# Fitting a nanobody to an acidic helical surface

A surface rich in carboxylates is awkward to bind. Each acid that gets covered gives up water and needs a polar partner in return, while the greasy side chains nearby are best met by close packing. That is the problem posed by this largely helical site on the ERAP1-like C-terminal domain-containing protein from Halocaridina rubra. The structures and binding outcomes described here are all computed rather than measured.

Target sequence, possibly a single domain: MNVYTSQRYMLDLIIPLYESTASQESYDNVQQQQLNTLATAWACGLGYDDCIEMAVNLYAKWMKDPDDISIINPNIKKTVYCTAIAEGGGKDWEFAWSKYLEAESSFERGKLLEAMGCTRNTEILHRYLEKAFTKGSRIKQMDALVVFYSVAKNVVGRDVAWNFLRQNGRSIYEQ

Starting nanobody: EVQLVESGGGVVQPGGSLRLSCVASRITVSRYSMAWYRQTPGNQRDWLATITKRGSIYYADSVKGRFTVSRDNAKNTVYLQMNSLRPEDTALYYCRDNPFLYWGQGTLVTVSS

Co-folded model of the target and the binder:
């Protein structure tokens, strides 16, 4: 199968769905909200500039007004966090870290943990793995595997995760 | 604060043409995606077209071939050229900066026989 043909086909299907569901001021039912969640994840993941710009701009607005929990609709938070961190730099990652430390909801902490693995900065990814597997870490022991998986599935993070496991595998197994 | 002001609406006969303008302030239209939507009473906004910052243009099937999006950086303006207008194109037309952040007030287009 031709990858470029498949990607263009998926974009042609996703863009109308994304634009239609994104324009709604409120959702009449759970299915419409779930469609927006799905369409946003696919649109941003496939590189639709409009989706990426939305995510980056919402995240930047949140960084300027950190206490306003209404800036990013709950159903797209996972995609917005990941996309903005992937497109951003150290400041964007550090903001997510500070929000992770503040978060009171396990759902919000989970979204932030996964999103911090989306950065394209391999030095940050390595330090993120170190944070996850250090005793006394602010990352719970159960969540360290979420961090590892999030880094490993990142295109630029696979080698980082492999090298980390190779260098630290004994200490991880020894508990 | 970003402001978007639509203009160019009016009354036109079927088959006619109109050009809508969206003038932006406090943003540069070429640095962001800009989109056109329309709305009839009692209905949600319908997506029509998007021009991305990189210049890619996408259209809804209902207007493809009849509507054209363009931008003029010197005037900080995005245009919607509407040709071969039909009665079902009657609506309040909006421009939008980024998918979720800013909307204009709208300009009314009436296509009447």
């Amino acid at each position: 199968m031709n990858v470029y043909t498949s990607q263009r086909y998926m974009l042609d299907l996703i863009i109308p769905l994304y634009e239609s569901t994104a324009s709604q001021e409120s959702y009449d039912n759970v299915q419409q909200q779930q469609l927006n969640t799905l369409a946003t994840a696919w649109a941003c993941g496939l590189g639709y500039d409009d989706c990426i710009e939305m995510a980056v701009n919402l995240y930047a607005k949140w960084m300027k007004d950190p206490d306003d929990i209404s800036i990013i609709n709950p159903n797209i938070k996972k995609t917005v966090y990941c996309t903005a961190i992937a497109e951003g730099g150290g400041k964007d990652w550090e903001f997510a870290w500070s929000k992770y430390l503040e978060a009171e909801s396990s759902f919000e902490r989970g979204k932030l943990l996964e999103a911090m693995g989306c950065t394209r900065n391999t030095e940050i990814l390595h330090r993120y793995l170190e944070k996850a597997f250090t005793k006394g870490s602010r990352i719970k022991q159960m969540d360290a595997l979420v961090v590892f998986y999030s880094v490993a599935k990142n295109v630029v993070g696979r080698d980082v995760a492999w090298n980390f496991l190779r260098q630290n595998g004994r200490s991880i197994y020894e508990q | 604060e970003v402001q978007l002001v639509e203009s160019g609406g009016g009354v036109v006969q079927p088959g006619g043409s109109l050009r809508l303008s969206c003038v932006a302030s406090r943003i540069t239209v070429s640095r962001y995606s800009m989109a056109w939507y329309r709305q009839t009473p009692g209905n949600q906004r319908d997506w029509l077209a998007t021009i991305t910052k990189r210049g890619s243009i996408y259209y809804a099937d209902s207007v493809k071939g009849r509507f054209t999006v363009s931008r003029d950086n010197a005037k900080n303006t995005v245009y919607l050229q509407m040709n071969s207008l039909r009665p079902e194109d009657t609506a309040l037309y909006y421009c939008r900066d980024n998918p979720f952040l800013y909307w204009g007030q709208g300009t009314l287009v009436t296509v009447s026989s």

Numbering is sequential along each chain and follows no antibody scheme. At the outset, the binder's CDR1 and CDR3 lie against the target helix carrying Asp50, Glu53 and Asn57. Its CDR2 and framework cover the target's Ile15, Pro16 and Glu19. Each round alters the best design so far and is compared with it.

## Round 1: R96K

The binder's Arg96, in CDR3, forms salt bridges with the target's Glu19 and Asp50. Against the starting design, R96K computes as negative for binding. Lysine keeps the charge but holds no steady contact, probably because its shorter side chain and compact amine cannot span the acids as a guanidinium can. We keep arginine.

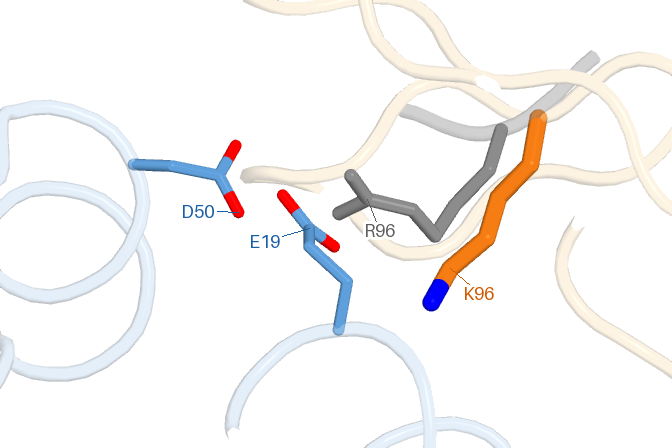
R96K near target Glu19 and Asp50, with the old side chain in gray, the new one in orange and target residues in blue. Each close-up shows one of several predicted models, with close polar atoms joined by dashes; the description keeps to bonds found in a majority of the models.

## Round 2: S33I

Ser33, in the binder's CDR1, packs against target Asp50 and hydrogen-bonds to Glu53 through both side chain and backbone. As far as predicted binding goes, S33I is severely detrimental. No reliable docking emerges, and I suspect a branched hydrocarbon is too bulky and too greasy to sit against these acids. Serine stays.

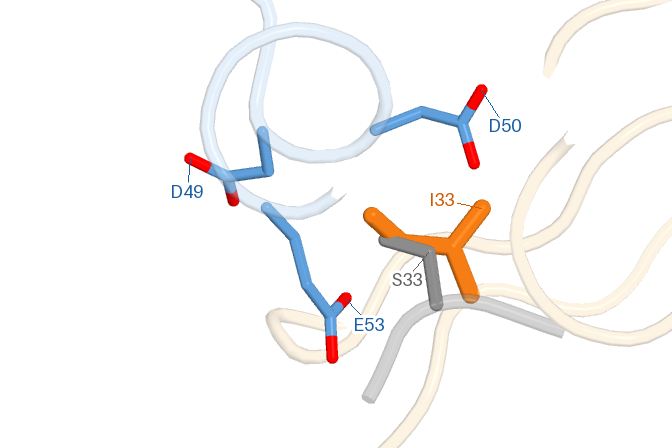
S33I beside target Asp49, Asp50 and Glu53.

## Round 3: S33G

S33G removes that same serine side chain, which lies against target Asp50 and Glu53. The prediction places it above the best design so far, and we carry it forward. The binder's Gly33 makes a backbone hydrogen bond to target Asp50, while its Tyr58 gains a hydrogen bond to target Asp12 and packing on Pro16. Losing the side chain may let the whole face settle more comfortably.

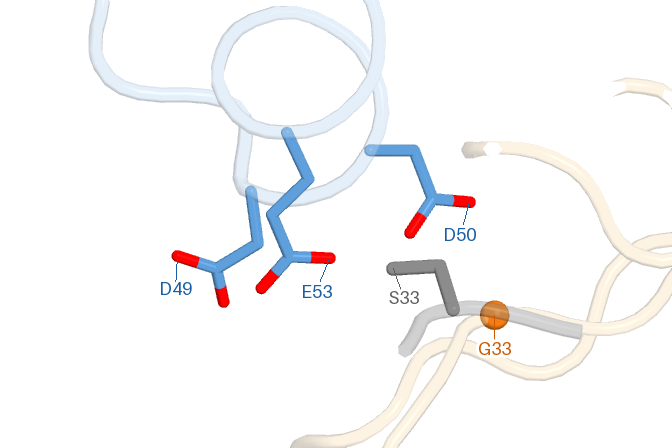
S33G beside target Asp49, Asp50 and Glu53.

## Round 4: F100L

Phe100, in the binder's CDR3, now rests on target Asn57. The computed effect of F100L is positive for binding, so leucine is adopted. It only grazes Asn57, and the binder's Arg54 stops packing on target Asp49. The contacts do not explain the gain, though the ring is evidently dispensable.

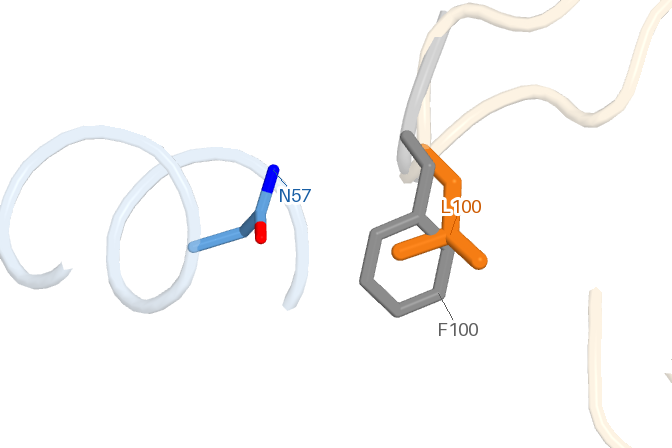
F100L next to target Asn57.

## Round 5: Y58N+L100M

The binder's Tyr58, in CDR2, hydrogen-bonds to target Arg8 and Asp12 and packs on Asp12, Ile15 and Pro16; its Leu100 just brushes target Asn57. For predicted binding, Y58N+L100M is highly detrimental and is dropped. The model cannot place the binder with confidence. Tyrosine has more contacts to lose, but this pair cannot apportion the blame.

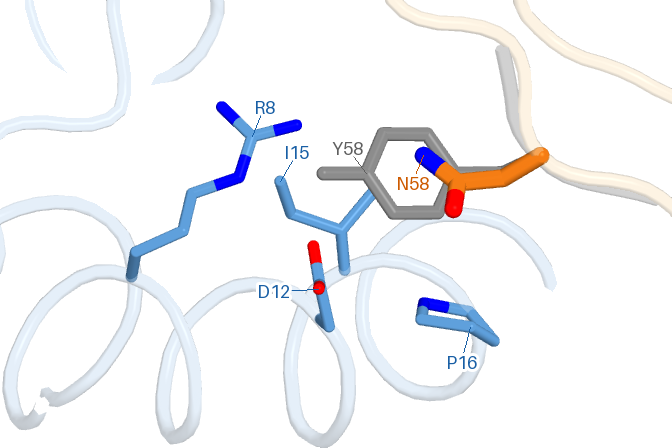
Y58N near target Arg8, Asp12, Ile15 and Pro16, with the variant laid onto the earlier design's pose.

## Round 6: L101G

The binder's Leu101, in CDR3, packs on target Met54 and Leu58. Modelling puts L101G about level with the best design so far, which we retain. Glycine makes no lasting contact, and the binder's Tyr37 loses its hydrogen bond to the backbone of target Glu19. The leucine's packing looks attractive but apparently contributes little overall.

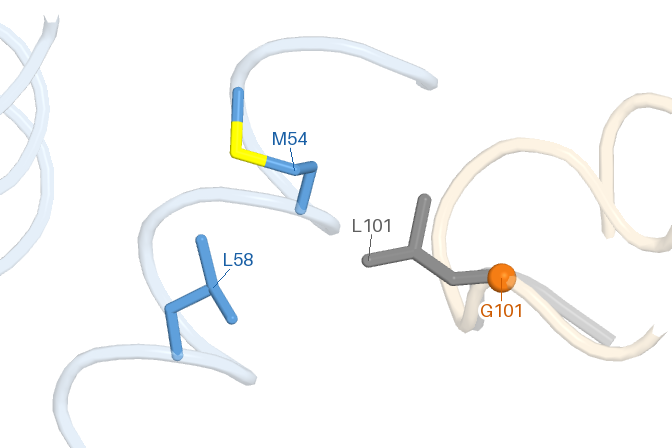
L101G near target Met54 and Leu58.

## Round 7: G33F+Y58G

The binder's Gly33 bonds through its backbone to target Asp50, and its Tyr58 covers target Asp12, Ile15 and Pro16 while reaching Arg8. G33F+Y58G computes as strongly negative for binding and is discarded. There is no dependable pose to inspect. Crowding the acids with a ring and uncovering the nonpolar patch could each be responsible.

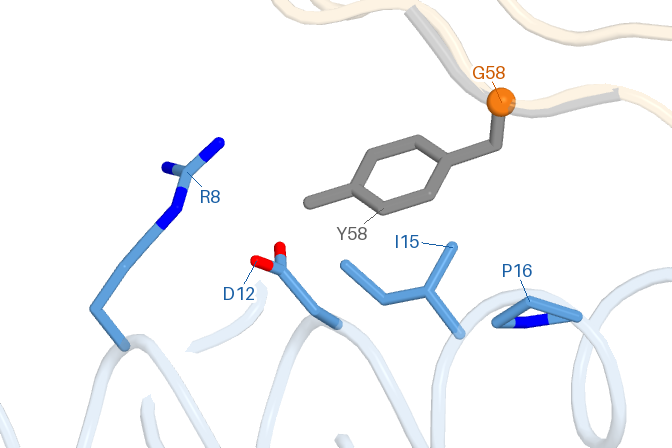
Y58G near target Arg8, Asp12, Ile15 and Pro16, with the variant superposed on the earlier design's pose.

## Round 8: G33S+P99A

Alongside Gly33 and its bond to target Asp50, the binder's Pro99, in CDR3, packs on target Asp50 and Glu53. In predicted binding, G33S+P99A is very detrimental, so neither swap is kept. Ser33 packs on and hydrogen-bonds to target Asp50, and Ala99 touches Glu53 and bonds through its backbone to Asn57. Meanwhile the binder's Tyr58 loses the Asp12 bond and Pro16 packing it gained in round 3. Undoing that round probably accounts for some of the loss, and a looser CDR3 may add to it.

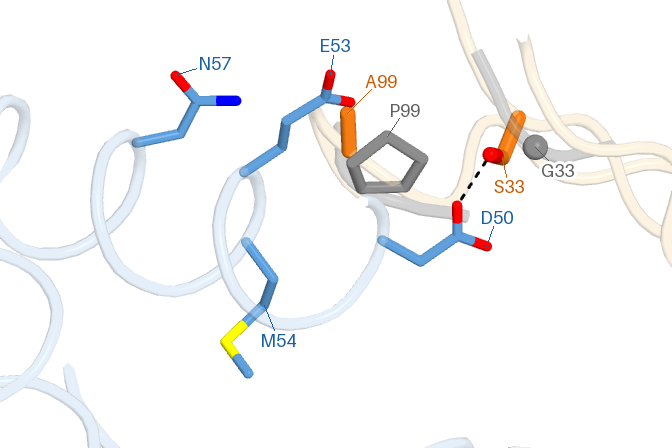
G33S+P99A against target Asp50, Glu53, Met54 and Asn57.

## Round 9: L101V

L101V shortens the binder side chain that lies on target Met54 and Leu58. The calculation ranks it below the best design so far, and leucine stays. Valine keeps no stable contact, but neither did the tolerated glycine, so lost packing is an incomplete explanation. Branching close to the backbone may suit this loop poorly.

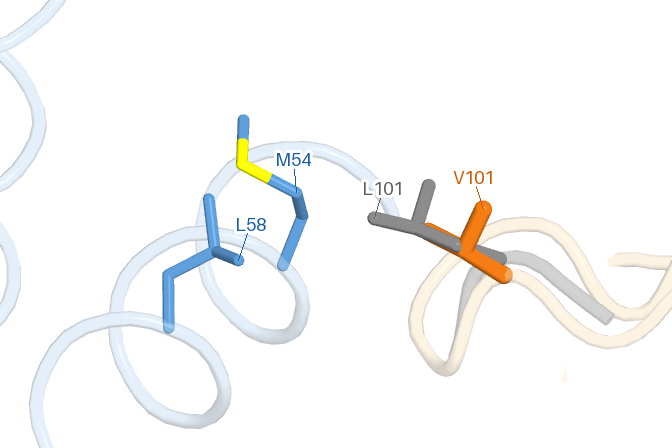
L101V near target Met54 and Leu58.

## Round 10: Y58L

Here the binder's Tyr58 changes alone, with its hydrogen bonds to target Arg8 and Asp12 and its packing on Asp12, Ile15 and Pro16 in play. Y58L is computed to be sharply negative for binding and is set aside. Leucine retains only the contact with Ile15. Greasiness alone seems insufficient where tyrosine supplies both a broad ring and a hydroxyl.

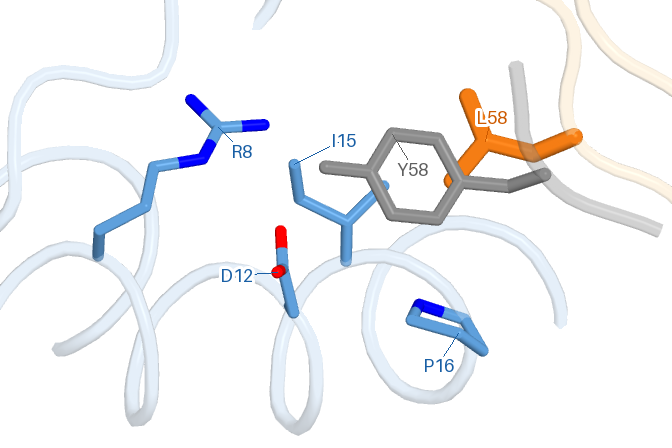
Y58L near target Arg8, Asp12, Ile15 and Pro16.

## Round 11: Y58K+P99Y

This pair replaces the binder's Tyr58, on the target helix running from Arg8 to Pro16, and its Pro99, on target Asp50 and Glu53. As for expected binding, Y58K+P99Y is badly detrimental, and we leave it behind. The binder finds no convincing placement. Lysine may be a poor substitute for a flat ring, and tyrosine may overfill proline's space, but the effects cannot be separated.

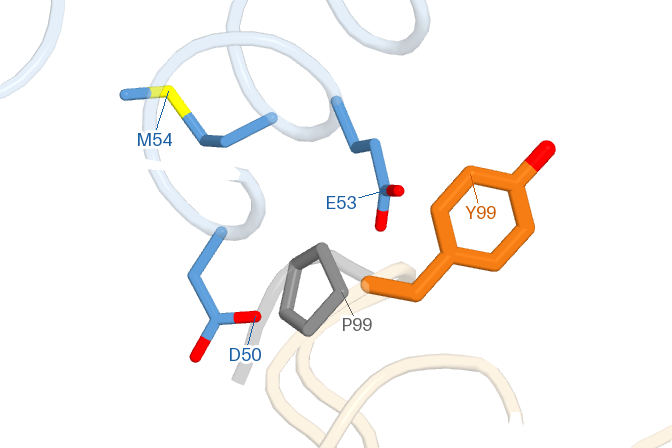
P99Y near target Asp50, Glu53 and Met54, with the variant laid onto the earlier design's pose.

## Round 12: Y32N+T50M

The binder's Tyr32, in CDR1, only skims target Asp50 and Glu53, while its Thr50, in CDR2, packs on and hydrogen-bonds to target Glu19. The prediction puts Y32N+T50M far below the best design so far, which stands. The docking is too uncertain to read. A long, nonpolar methionine against Glu19 is a plausible culprit, though neither swap is tested alone.

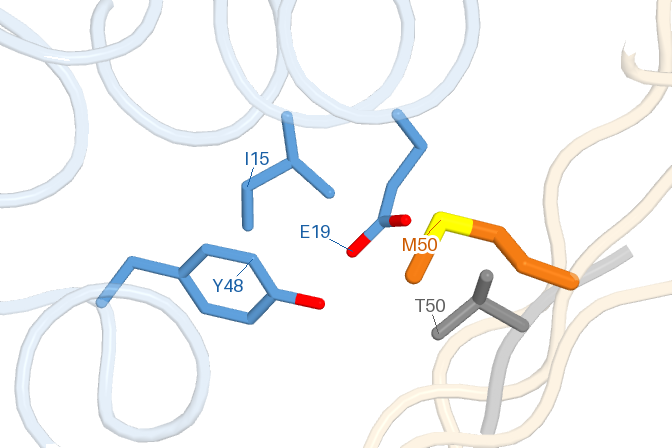
T50M near target Ile15, Glu19 and Tyr48.

## Round 13: N98W

The binder's Asn98, in CDR3, now hydrogen-bonds to target Glu19 and Asp50 and packs on the latter. N98W computes as heavily negative for binding and goes no further. No trustworthy complex results, most likely because an indole is too large for the space between those acids.

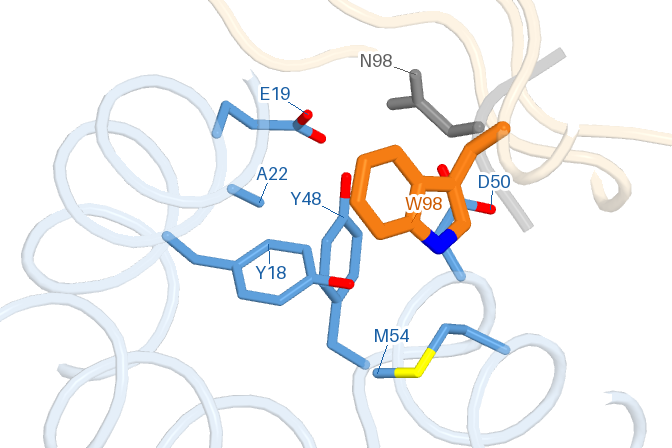
N98W among target Tyr18, Glu19, Ala22, Tyr48, Asp50 and Met54.

## Round 14: Y32H+N98G

These swaps replace the binder's Tyr32, at the fringe of target Asp50 and Glu53, and its Asn98, bonded to target Glu19 and Asp50. For predicted binding, Y32H+N98G is beneficial, and both are carried forward. His32 remains peripheral, and Gly98 only brushes target Asp50 and Met54. In the binder's framework, Tyr37 gains a hydrogen bond to target Glu19 and Arg45 a backbone bond to Ser23, while Gln44 loses one to Ser26. A small reseating may be responsible, but this round cannot credit either swap.

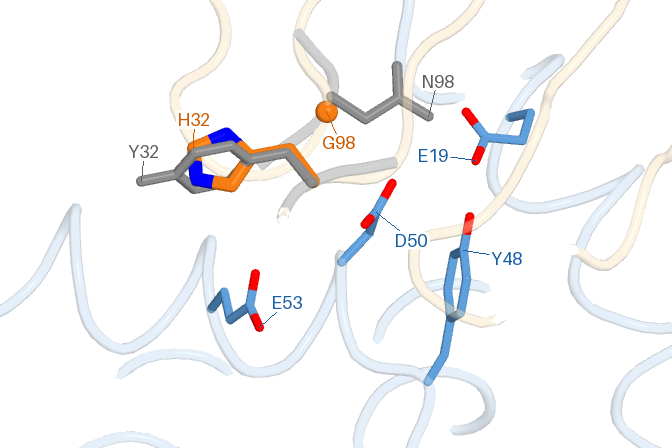
Y32H+N98G near target Glu19, Tyr48, Asp50 and Glu53.

## Round 15: G33R+Y58W

The binder's Gly33 still bonds to target Asp50, and its Tyr58 bonds to target Asp12 while covering Ile15 and Pro16. Modelling places G33R+Y58W far beneath the best design so far, and it is dropped. The binder docks differently: Arg33 forms salt bridges with target Asp49 and Glu87, and Trp58 packs on Ile52, Glu53, Val56 and Glu87. The original arrangement presumably cannot accommodate one or both larger residues, and the new contacts do not compensate.

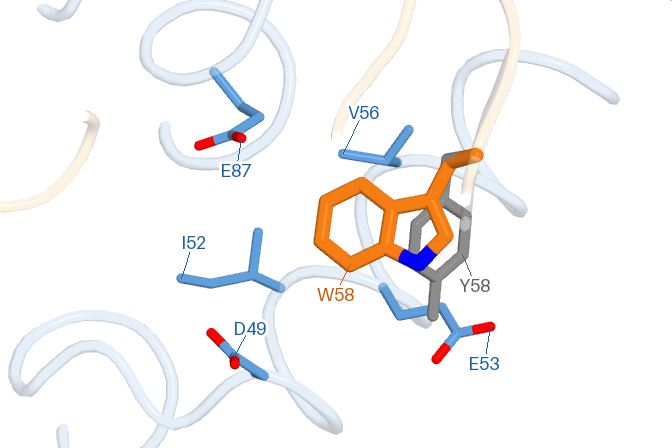
Y58W near target Asp49, Ile52, Glu53, Val56 and Glu87, with the old binder laid onto the new pose.

## Round 16: Y58N

Y58N now comes alone, replacing the binder's ring on target Asp12, Ile15 and Pro16. Its computed effect is negative for binding, so tyrosine remains. Asparagine touches only Ile15. The binder's Thr50 picks up a hydrogen bond to target Glu19, but its Thr52 leaves target Tyr48. Like leucine, asparagine seems too short to cover the patch and reach Asp12.

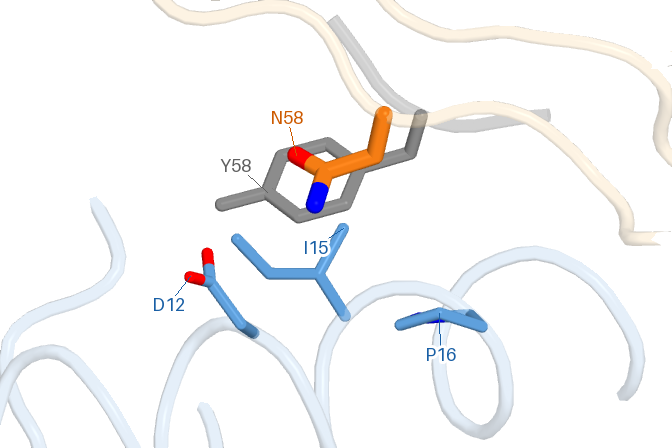
Y58N near target Asp12, Ile15 and Pro16.

## Round 17: P99Q

The binder's Pro99 packs on target Asp50 and Glu53, and its backbone now bonds to Asn57. As far as modelled binding goes, P99Q is detrimental, and we keep proline. Glutamine touches Glu53 and hydrogen-bonds to Asn57 but loses Asp50. The binder's Tyr37 also loses a bond to target Glu19, and its Leu101 slips off target Leu58. Proline's compact, rigid ring probably helps hold the loop in register.

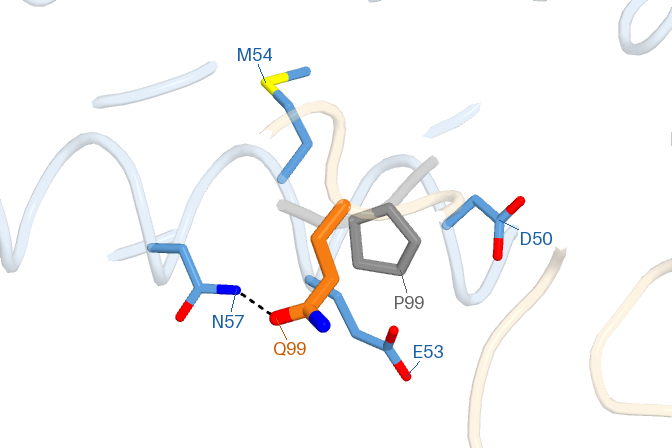
P99Q against target Asp50, Glu53, Met54 and Asn57.

## Round 18: G98N

The binder's Gly98 has only glancing contact with target Asp50 and Met54. The prediction sets G98N about level with the best design so far, so glycine stays. Asparagine recovers its hydrogen bonds to target Glu19 and Asp50, and the binder's Thr50 gains a bond to Glu19 as Tyr37 loses one. These may simply be equivalent ways of satisfying the acids. Since His32 is present throughout, the tie points to Y32H as the likelier source of round 14's gain, although its light contacts do not show why.

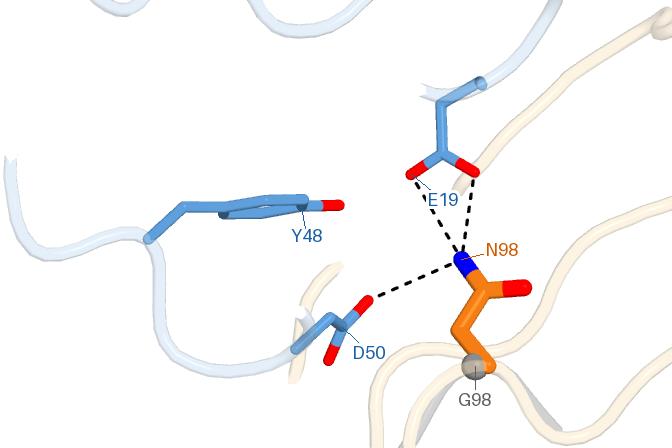
G98N near target Glu19, Tyr48 and Asp50.

## What this target wants

The best design overall carries Y32H+S33G+N98G+F100L. It has a confidently modelled interface and is predicted to bind far better than the starting nanobody.

Its sequence: EVQLVESGGGVVQPGGSLRLSCVASRITVSRHGMAWYRQTPGNQRDWLATITKRGSIYYADSVKGRFTVSRDNAKNTVYLQMNSLRPEDTALYYCRDGPLLYWGQGTLVTVSS

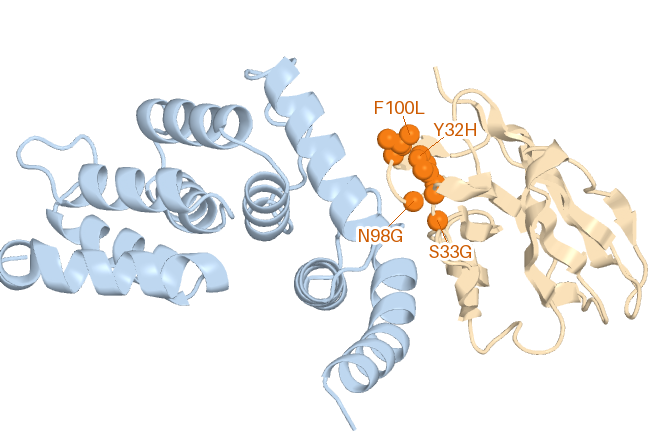
The whole final complex, with the target in pale blue, the binder in pale orange and side chains that differ from the start as orange spheres.

The predictions favor tyrosine at binder position 58, with its ring over target Ile15 and Pro16 and a hydrogen bond to Asp12. They favor compact residues facing target Asp50: glycine at binder position 33, glycine or asparagine at 98, and proline at 99. Arginine is preferred to lysine at 96, although in the final model it bonds to the backbone of target Ala22 in place of its early salt bridges. At the binder's edge, leucine is favored over phenylalanine at 100, leucine or glycine over valine at 101, and, more tentatively, histidine at 32.

The rest of the modelled interface is not probed by single swaps. The binder's Tyr37, Trp47 and Thr50 surround target Glu19, its Lys53 and Arg54 pair with target Glu53 and Asp49 respectively, and its Gln44, Arg45 and Trp103 meet the target loop at Ser23 and Gln24.

Above all, the predictions argue against bulk at binder positions 33 and 98 and against giving up Tyr58 or Pro99. They favor a close fit with small residues against the acids, and an added salt bridge or hydrogen bond is no guarantee of better predicted binding.